# Antibody recognition of the Co2+/Mg2+ efflux protein ApaG

Target, ApaG from Saccharibacter (possibly one domain of it): MKAPPCYTATTHDVVVSVRTFWLEEHSTPEESQYAWLYHVVIDNGSSENLQLLSRSWTTLDANGQREDTQGLGVVGEQPFIAAKGQYQYTSGAELKTPTGFMKGLFHMIAPDSRQHFDITIPTVSLDSPHHGGLIH

Starting antibody Fv, numbered sequentially along each chain: VH: EVQLVESGPGLVQPSQSLSITCTVSGFSLTSYFIHWVRQSPGKGLEWLGVIDTFDITYYNAAFISRLSITKDNSKSQVFFKMNSLQPNDTAVYYCDRRRIVNRVTDYWGQGTLVTVSA VL: DVLMTQSPLSLPVSLGDQASISCRSSQTLLNDDGNLYVEWYLQKPGQSPKLLIYKVSNRYYGVPDRFSGSGSGTDFTLKISRVEAEDLGVYYCFQRFNPRGTFGGGTKLEIK

Folding the sequences together gives this model.
Amino acid sequence: MKAPPCYTATTHDVVVSVRTFWLEEHSTPEESQYAWLYHVVIDNGSSENLQLLSRSWTTLDANGQREDTQGLGVVGEQPFIAAKGQYQYTSGAELKTPTGFMKGLFHMIAPDSRQHFDITIPTVSLDSPHHGGLIH
Amino acid sequence: EVQLVESGPGLVQPSQSLSITCTVSGFSLTSYFIHWVRQSPGKGLEWLGVIDTFDITYYNAAFISRLSITKDNSKSQVFFKMNSLQPNDTAVYYCDRRRIVNRVTDYWGQGTLVTVSA
Amino acid sequence: DVLMTQSPLSLPVSLGDQASISCRSSQTLLNDDGNLYVEWYLQKPGQSPKLLIYKVSNRYYGVPDRFSGSGSGTDFTLKISRVEAEDLGVYYCFQRFNPRGTFGGGTKLEIK
């Protein structure tokens, strides 16, 4: 069984890992609807407690169409991630093309020092079995 | 055919624990989230919690201290446990399926009545 | 936490009438993708709720076009352009704030 793709980025001893999973049951290629599950692991390797405040995402589809989003927290929370601790969440992404990319930032604060950090979310390739090209 | 079937004890004594098994068919627990919802005569529908495809759980704050949701993907089963039941926990308990994209709840179980004796 | 207030609690109608059901949330909850997730359900006696509308205004598969949803911010409306006998029952709104959510208290649509 093939392991899902895993992408990582490190910022200030914080490691963000993303795994992607193609969702055939949620996709309708004949209507240009392609869906993925993504699973995020945030490892706080620092000595400071952190709080995730907000997130920004950019998606780029195979046609060059870009979408930017920003929202408070993740999955309805602004979690505290203890020093040397871990946080995980799962969400979905949708594109109008069978391939594309997703990247972003977590905006975090260290409550004790009141310092703000932008933590890189790795650039993620969203790939599907339908990657043979666009149908037009 | 997509189905969700709740199996529970029917009658529970006060202060005891409730265990309900949701058995699913026609889809994989690796591709959908499972919600738990209850419906009581006086309060209508209440959202209780969810388990995602990686066993990450989120609970209604009012229930977080006594609610546990787990699952076994290979058996197509989701397990709901709630401790310290009282008579006002009498309700029909549902499991339902949530899509990841568009986040719709597209299928509900038929529900199981749990009565907590007065 | 977030409350969803439905009105009216009971809505008596004649068959063929237009019906309108209101739902108000105590605060706007944009999800982590920037979208607003408000759903409407119909529950008939002895049955589980069935999805009618998702993401404020999208009809679910198989839902007749006499049902429409609208709204923004904190105020949401379900309309039925011509009520049929099969539309009778209790309607619930639900606001999703992934992964959590809150139901409204319900509106009973019934023949006057």

All structures and binding outcomes described here were computed, and none was measured.

## The heavy-chain loops

Round 1 changed heavy Phe54 to Met in CDR-H2, where the ring had rested against the target's Phe21, His39 and Thr90. The mutation was predicted to diminish binding. Methionine kept the first two partners but missed Thr90, and several contacts elsewhere lapsed. A flexible chain probably covered this strand surface less well than a flat ring.

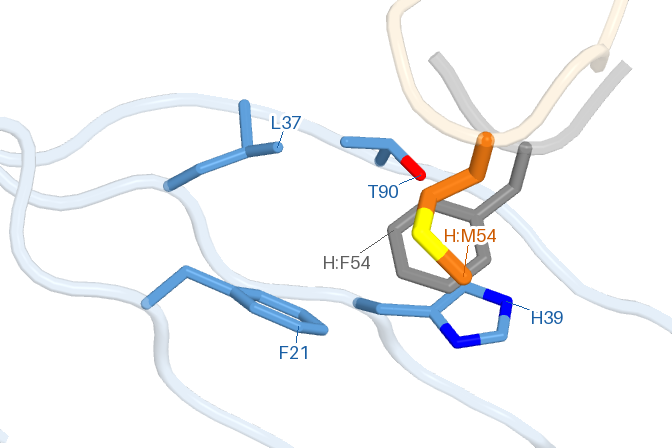
Heavy Phe54 to Met beside target Phe21, Leu37, His39 and Thr90, with the old side chain gray, the new one orange and target residues blue. Throughout, dashed lines are the polar contacts of just the one model drawn; the text follows the consensus of the predictions, so the two can differ.

In round 2, heavy Val101 to Ile enlarged a CDR-H3 residue that lay against the target's Ala35 and Glu94. This was predicted to be tolerated, with little change in binding, and the starting design remained the current lead. Isoleucine also reached target His26 and Gly92, but heavy Ser31 lost its hydrogen bond to His26, possibly cancelling the gain.

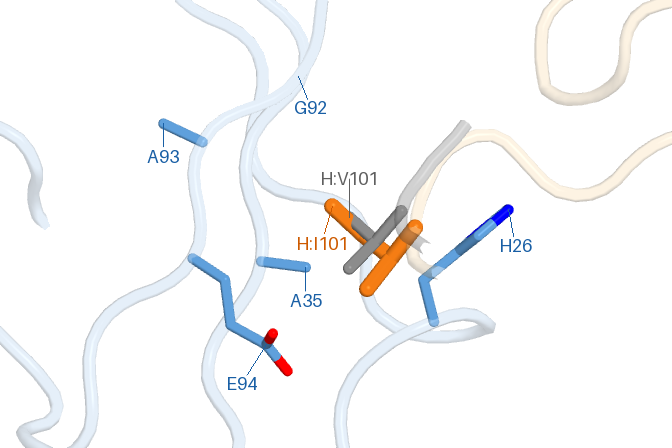
Heavy Val101 to Ile among target His26, Ala35, Gly92, Ala93 and Glu94.

Round 3 combined heavy Ser31 to Ile, Tyr32 to Phe and Phe33 to Trp in CDR-H1. The serine's backbone had hydrogen-bonded to target His26, the tyrosine had touched Glu25 and His26, and the phenylalanine had met Thr90. The set was predicted to be severely damaging. No reliable complex emerged, so the contacts could not reveal the cause.

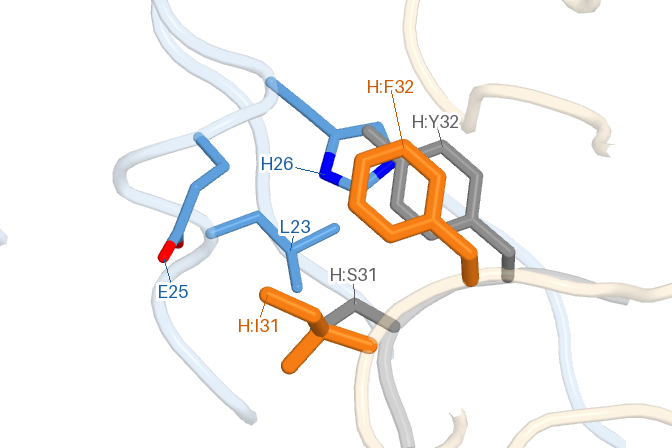
Heavy Ser31 to Ile and Tyr32 to Phe near target Leu23, Glu25 and His26.

## The heavy- and light-chain contact patches

Round 4 made heavy Tyr32 to Phe, heavy Phe54 to Trp and light Pro99 to Asp. The original residues had contacted, respectively, the target's Glu25 and His26, its Phe21, His39 and Thr90, and its Val75. Together the mutations were predicted to diminish binding. Heavy Phe32 kept its partners, and heavy Trp54 hydrogen-bonded to His39 but left Thr90. Light Asp99 only grazed Val75 and Thr90, while light Asn98 lost a backbone bond to target Gly76. An acid may have suited the greasy valine poorly, though its effect was not isolated.

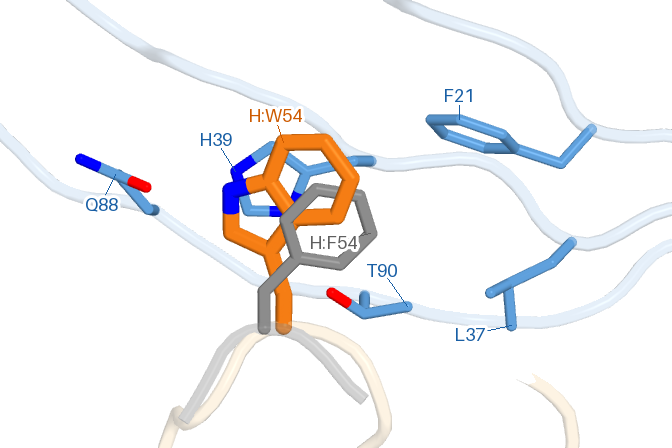
Heavy Phe54 to Trp with target Phe21, Leu37, His39, Gln88 and Thr90.

Light Asp32 to Trp followed in round 5. This CDR-L1 aspartate had formed a salt bridge and a backbone hydrogen bond with target Arg55, and had also bonded to the backbone of Val75. The replacement was predicted to be damaging. Tryptophan lay against target Arg55 and Trp57 but made none of those polar links, suggesting that bulk could not substitute for a paired charge.

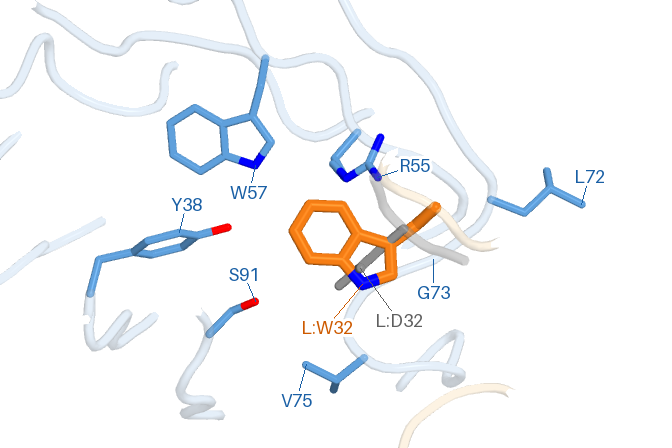
Light Asp32 to Trp near target Arg55, Trp57 and Val75.

Round 6 introduced heavy Phe54 to Ile, Tyr58 to Ile and Val101 to Pro. Phe54 had covered the target's Phe21, His39 and Thr90, Tyr58 its Val75 and Glu77, and Val101 its Ala35 and Glu94. Binding was predicted to diminish sharply, and the antibody could not be placed with confidence. Removing two rings while constraining the CDR-H3 backbone may have disturbed too much at once.

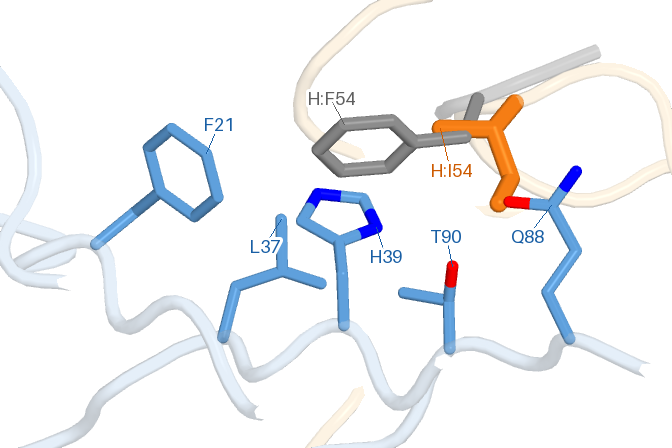
Heavy Phe54 to Ile amid target Phe21, Leu37, His39, Gln88 and Thr90.

Round 7 comprised heavy Tyr58 to Asn, heavy Arg99 to Phe and light Arg100 to Asn. The tyrosine had leaned on target Val75 and Glu77, the heavy arginine on His26, and the light arginine had formed a salt bridge with Glu77. This combination was predicted to be highly damaging and yielded no dependable binding geometry. Replacing both partners of Glu77 was a plausible cause.

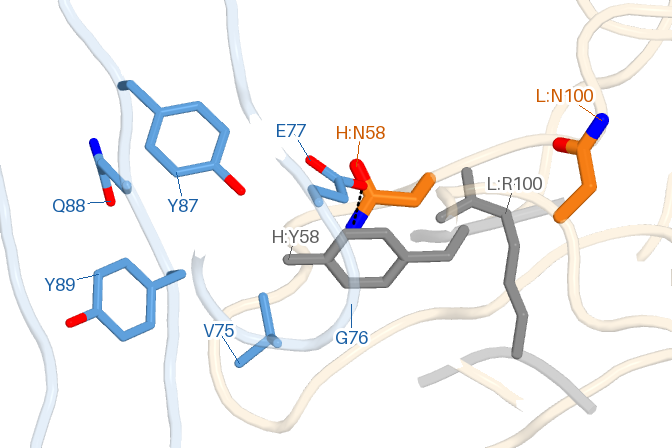
Heavy Tyr58 to Asn and light Arg100 to Asn around target Val75, Gly76 and Glu77.

## The target's helix and neighboring strands

Round 8 changed heavy Ser31 to Tyr, at the residue whose backbone bonded to His26 in the target's helix. The larger side chain was predicted to diminish binding. That bond survived and the ring reached target Leu23, but heavy Ile56 lost touch with target Tyr89. Accommodating the ring may have shifted the antibody, although the contacts gave no clear explanation.

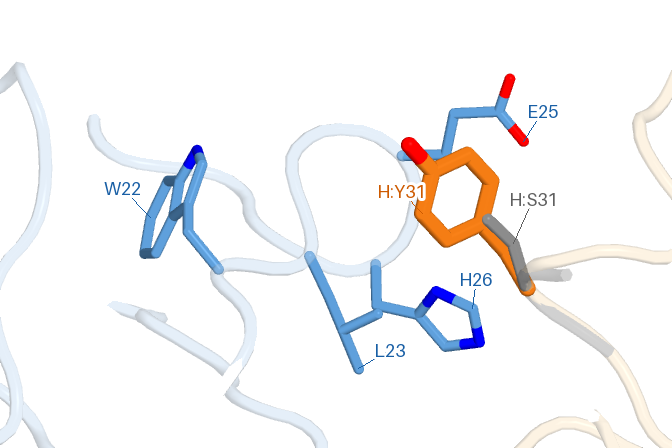
Heavy Ser31 to Tyr beside target Trp22, Leu23, Glu25 and His26.

In round 9, heavy Phe33 to Pro accompanied light Pro99 to Tyr and light Arg100 to Ile. The old residues had engaged target Thr90, Val75 and Glu77, respectively, the last through a salt bridge. The three were predicted to diminish binding greatly, and no credible arrangement of the complex was found. Loss of the charge pair and the relocation of proline could both have contributed.

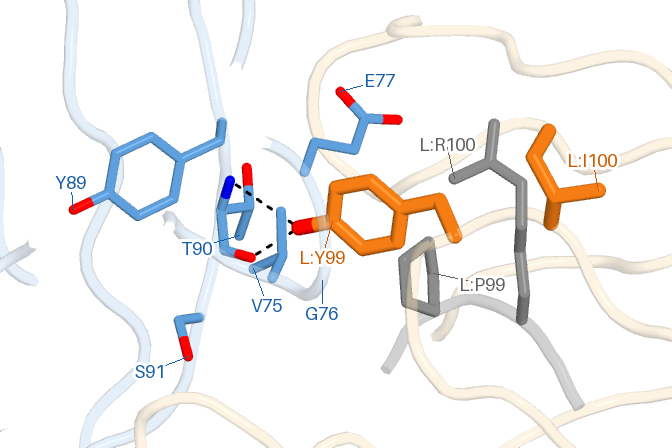
Light Pro99 to Tyr and Arg100 to Ile near target Val75, Gly76, Glu77 and Thr90.

Round 10 tested heavy Phe33 to Trp alone, enlarging the ring that sat against target Thr90. It was predicted to be damaging. Tryptophan still touched the threonine, but heavy Asp52 no longer hydrogen-bonded to it. The wider ring probably crowded this polar contact.

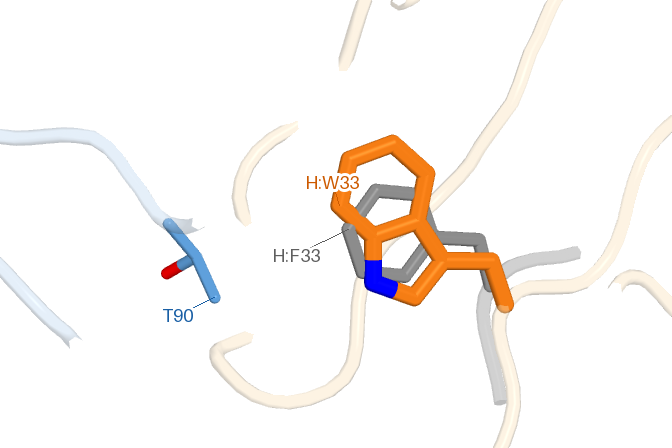
Heavy Phe33 to Trp facing target Thr90.

Heavy Ile56 to Thr, in round 11, altered a CDR-H2 residue nestled against the target's Gln88 and Tyr89. This single mutation was predicted to diminish binding drastically. With no trustworthy model of the complex, new contacts could not be read. Threonine is branched like isoleucine but smaller and polar, so the site probably depended on hydrophobic bulk.

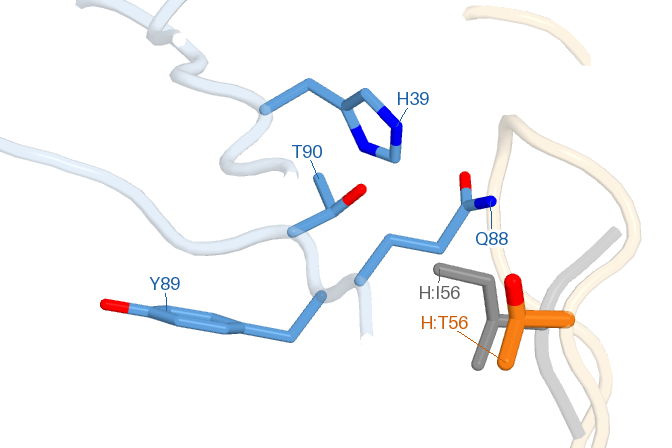
Heavy Ile56 to Thr with target His39, Gln88, Tyr89 and Thr90.

Round 12 made heavy Phe33 to Tyr, adding a hydroxyl to the ring that met target Thr90. The mutation was predicted to boost binding, and this design became the current lead. Tyrosine hydrogen-bonded to Thr90, while heavy Thr53 gained contact with target Leu37 and heavy Val101 with His26. It seemed to supply a polar partner without the width of tryptophan.

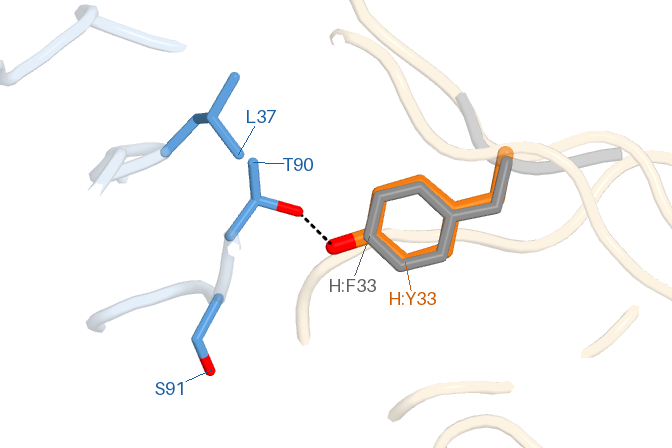
Heavy Phe33 to Tyr near target Leu37, Thr90 and Ser91.

## The light-chain loops and their heavy-chain neighbors

Round 13 added heavy Phe54 to Leu, light Asp32 to Leu and light Asp33 to Tyr to the current lead. The phenylalanine had touched target Phe21, His39 and Thr90, Asp32 had hydrogen-bonded to Arg55 and the Val75 backbone, and Asp33 had skimmed Arg55. The result was predicted to be strongly damaging. Heavy Leu54 missed Phe21, light Leu32 merely brushed target Gly71, and light Tyr33 brushed Thr69 and Gln70. Without its two acids, CDR-L1 apparently lost its hold on Arg55, though the heavy-chain mutation may have shared the blame.

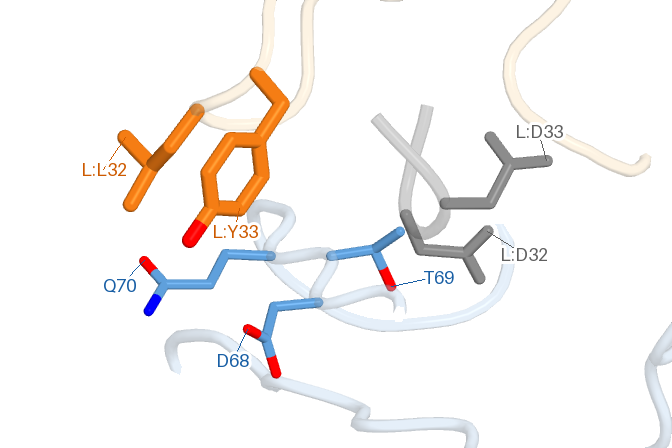
Light Asp32 to Leu and Asp33 to Tyr near target Asp68, Thr69 and Gln70, with the old binder overlaid on the new pose.

In round 14, light Asn98 to Thr changed a CDR-L3 residue joined to target Gly76 by a hydrogen bond between their backbones. Binding was predicted to diminish. Threonine touched Gly76 without that bond, and heavy Tyr58 lost contact with target Val75. Branching close to the backbone may have altered how the two loops met.

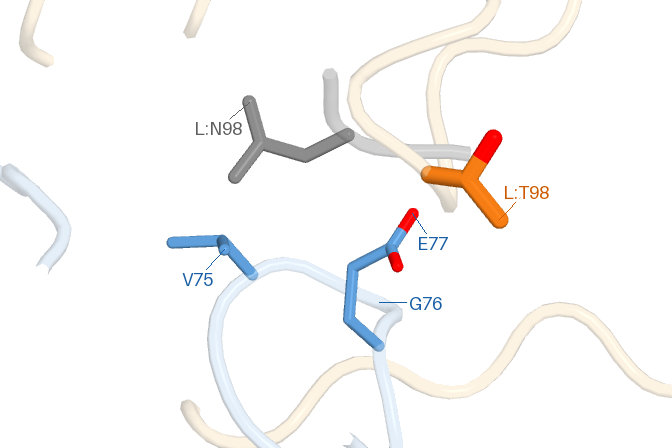
Light Asn98 to Thr beside target Val75, Gly76 and Glu77.

Round 15 brought together heavy Ile100 to Val, light Leu30 to Phe and light Pro99 to Val. The isoleucine had lain against target Leu23 and Leu37, with its backbone bonded to His26. The leucine had made no lasting target contact, and the proline had only grazed Val75 and Gly76. The combination was predicted to be advantageous, and all three mutations joined heavy Tyr33 in the current lead.

Heavy Val100 kept the old contacts and also rested against His26, whereas light Phe30 made no steady contact and light Val99 just skimmed Val75. Heavy Phe54 traded target Thr90 for Leu37, heavy Val101 reached Ala93, and heavy Tyr33 lost one bond to Thr90 but was left bonded to its backbone. The heavy loops may have settled more snugly, but no single mutation could be credited.

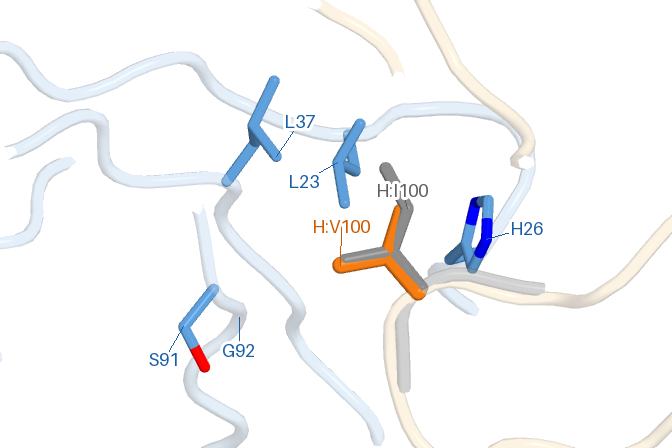
Heavy Ile100 to Val among target Leu23, His26, Leu37, Ser91 and Gly92.

Round 16 changed light Val99 to Trp, where the valine had scarcely reached target Val75. This was predicted to diminish binding. Tryptophan pressed against Val75 and Glu77, but heavy Phe54 moved from target Leu37 back to Thr90, heavy Val100 lost its packing against His26, and heavy Tyr33 bonded to the Thr90 side chain instead of its backbone. The added bulk probably nudged the heavy chain out of its better fit.

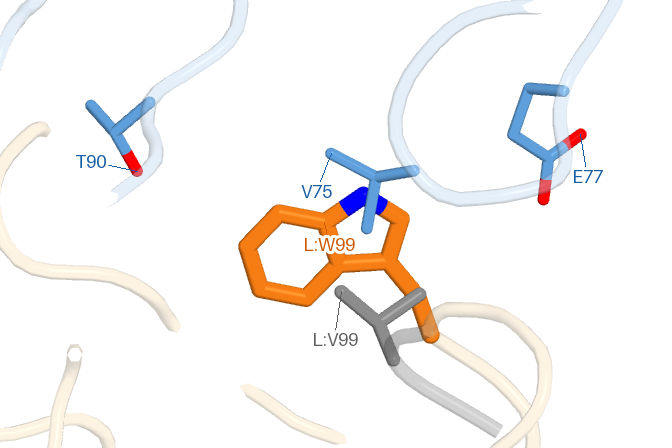
Light Val99 to Trp near target Val75, Glu77 and Thr90.

## What ApaG wants from a binder

The best design came from round 15 and carried heavy Phe33 to Tyr, heavy Ile100 to Val, light Leu30 to Phe and light Pro99 to Val. It was predicted to boost binding greatly over the start, with a confidently modelled interface.

Its sequence: VH: EVQLVESGPGLVQPSQSLSITCTVSGFSLTSYYIHWVRQSPGKGLEWLGVIDTFDITYYNAAFISRLSITKDNSKSQVFFKMNSLQPNDTAVYYCDRRRVVNRVTDYWGQGTLVTVSA VL: DVLMTQSPLSLPVSLGDQASISCRSSQTLFNDDGNLYVEWYLQKPGQSPKLLIYKVSNRYYGVPDRFSGSGSGTDFTLKISRVEAEDLGVYYCFQRFNVRGTFGGGTKLEIK

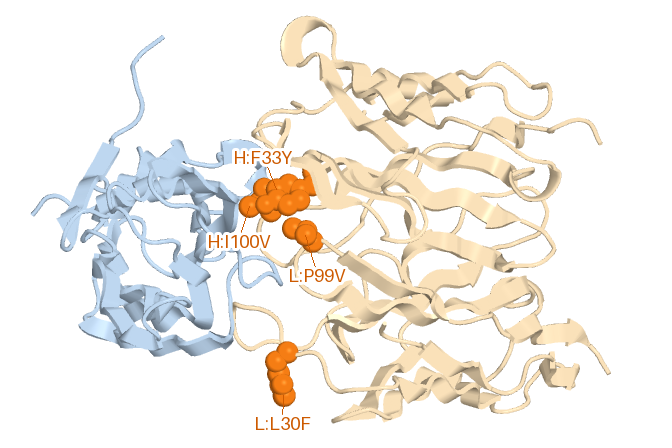
The final complex, with the target pale blue, the binder pale orange and the side chains that differ from the start as orange spheres.

On the target's strands, the predictions favored hydrophobic cover from heavy Phe54 and Ile56, with heavy Tyr33 offering Thr90 a hydrogen bond. Near the target's helix, they favored a small residue at heavy 31 and compact aliphatic residues at heavy 100 and 101, beside heavy Tyr32 and Arg99. Light Asp32 supplied an acid for target Arg55, and light Asn98 suited the loop at Gly76. Light Arg100 and heavy Tyr58 engaged target Glu77, although they were only ever replaced in combinations.

The predictions argued against a smaller polar residue at heavy 56, removal of the charges facing target Arg55 and Glu77, tyrosine at heavy 31, and tryptophan at heavy 33, light 32 or light 99. Larger side chains often found new contacts while costing existing ones.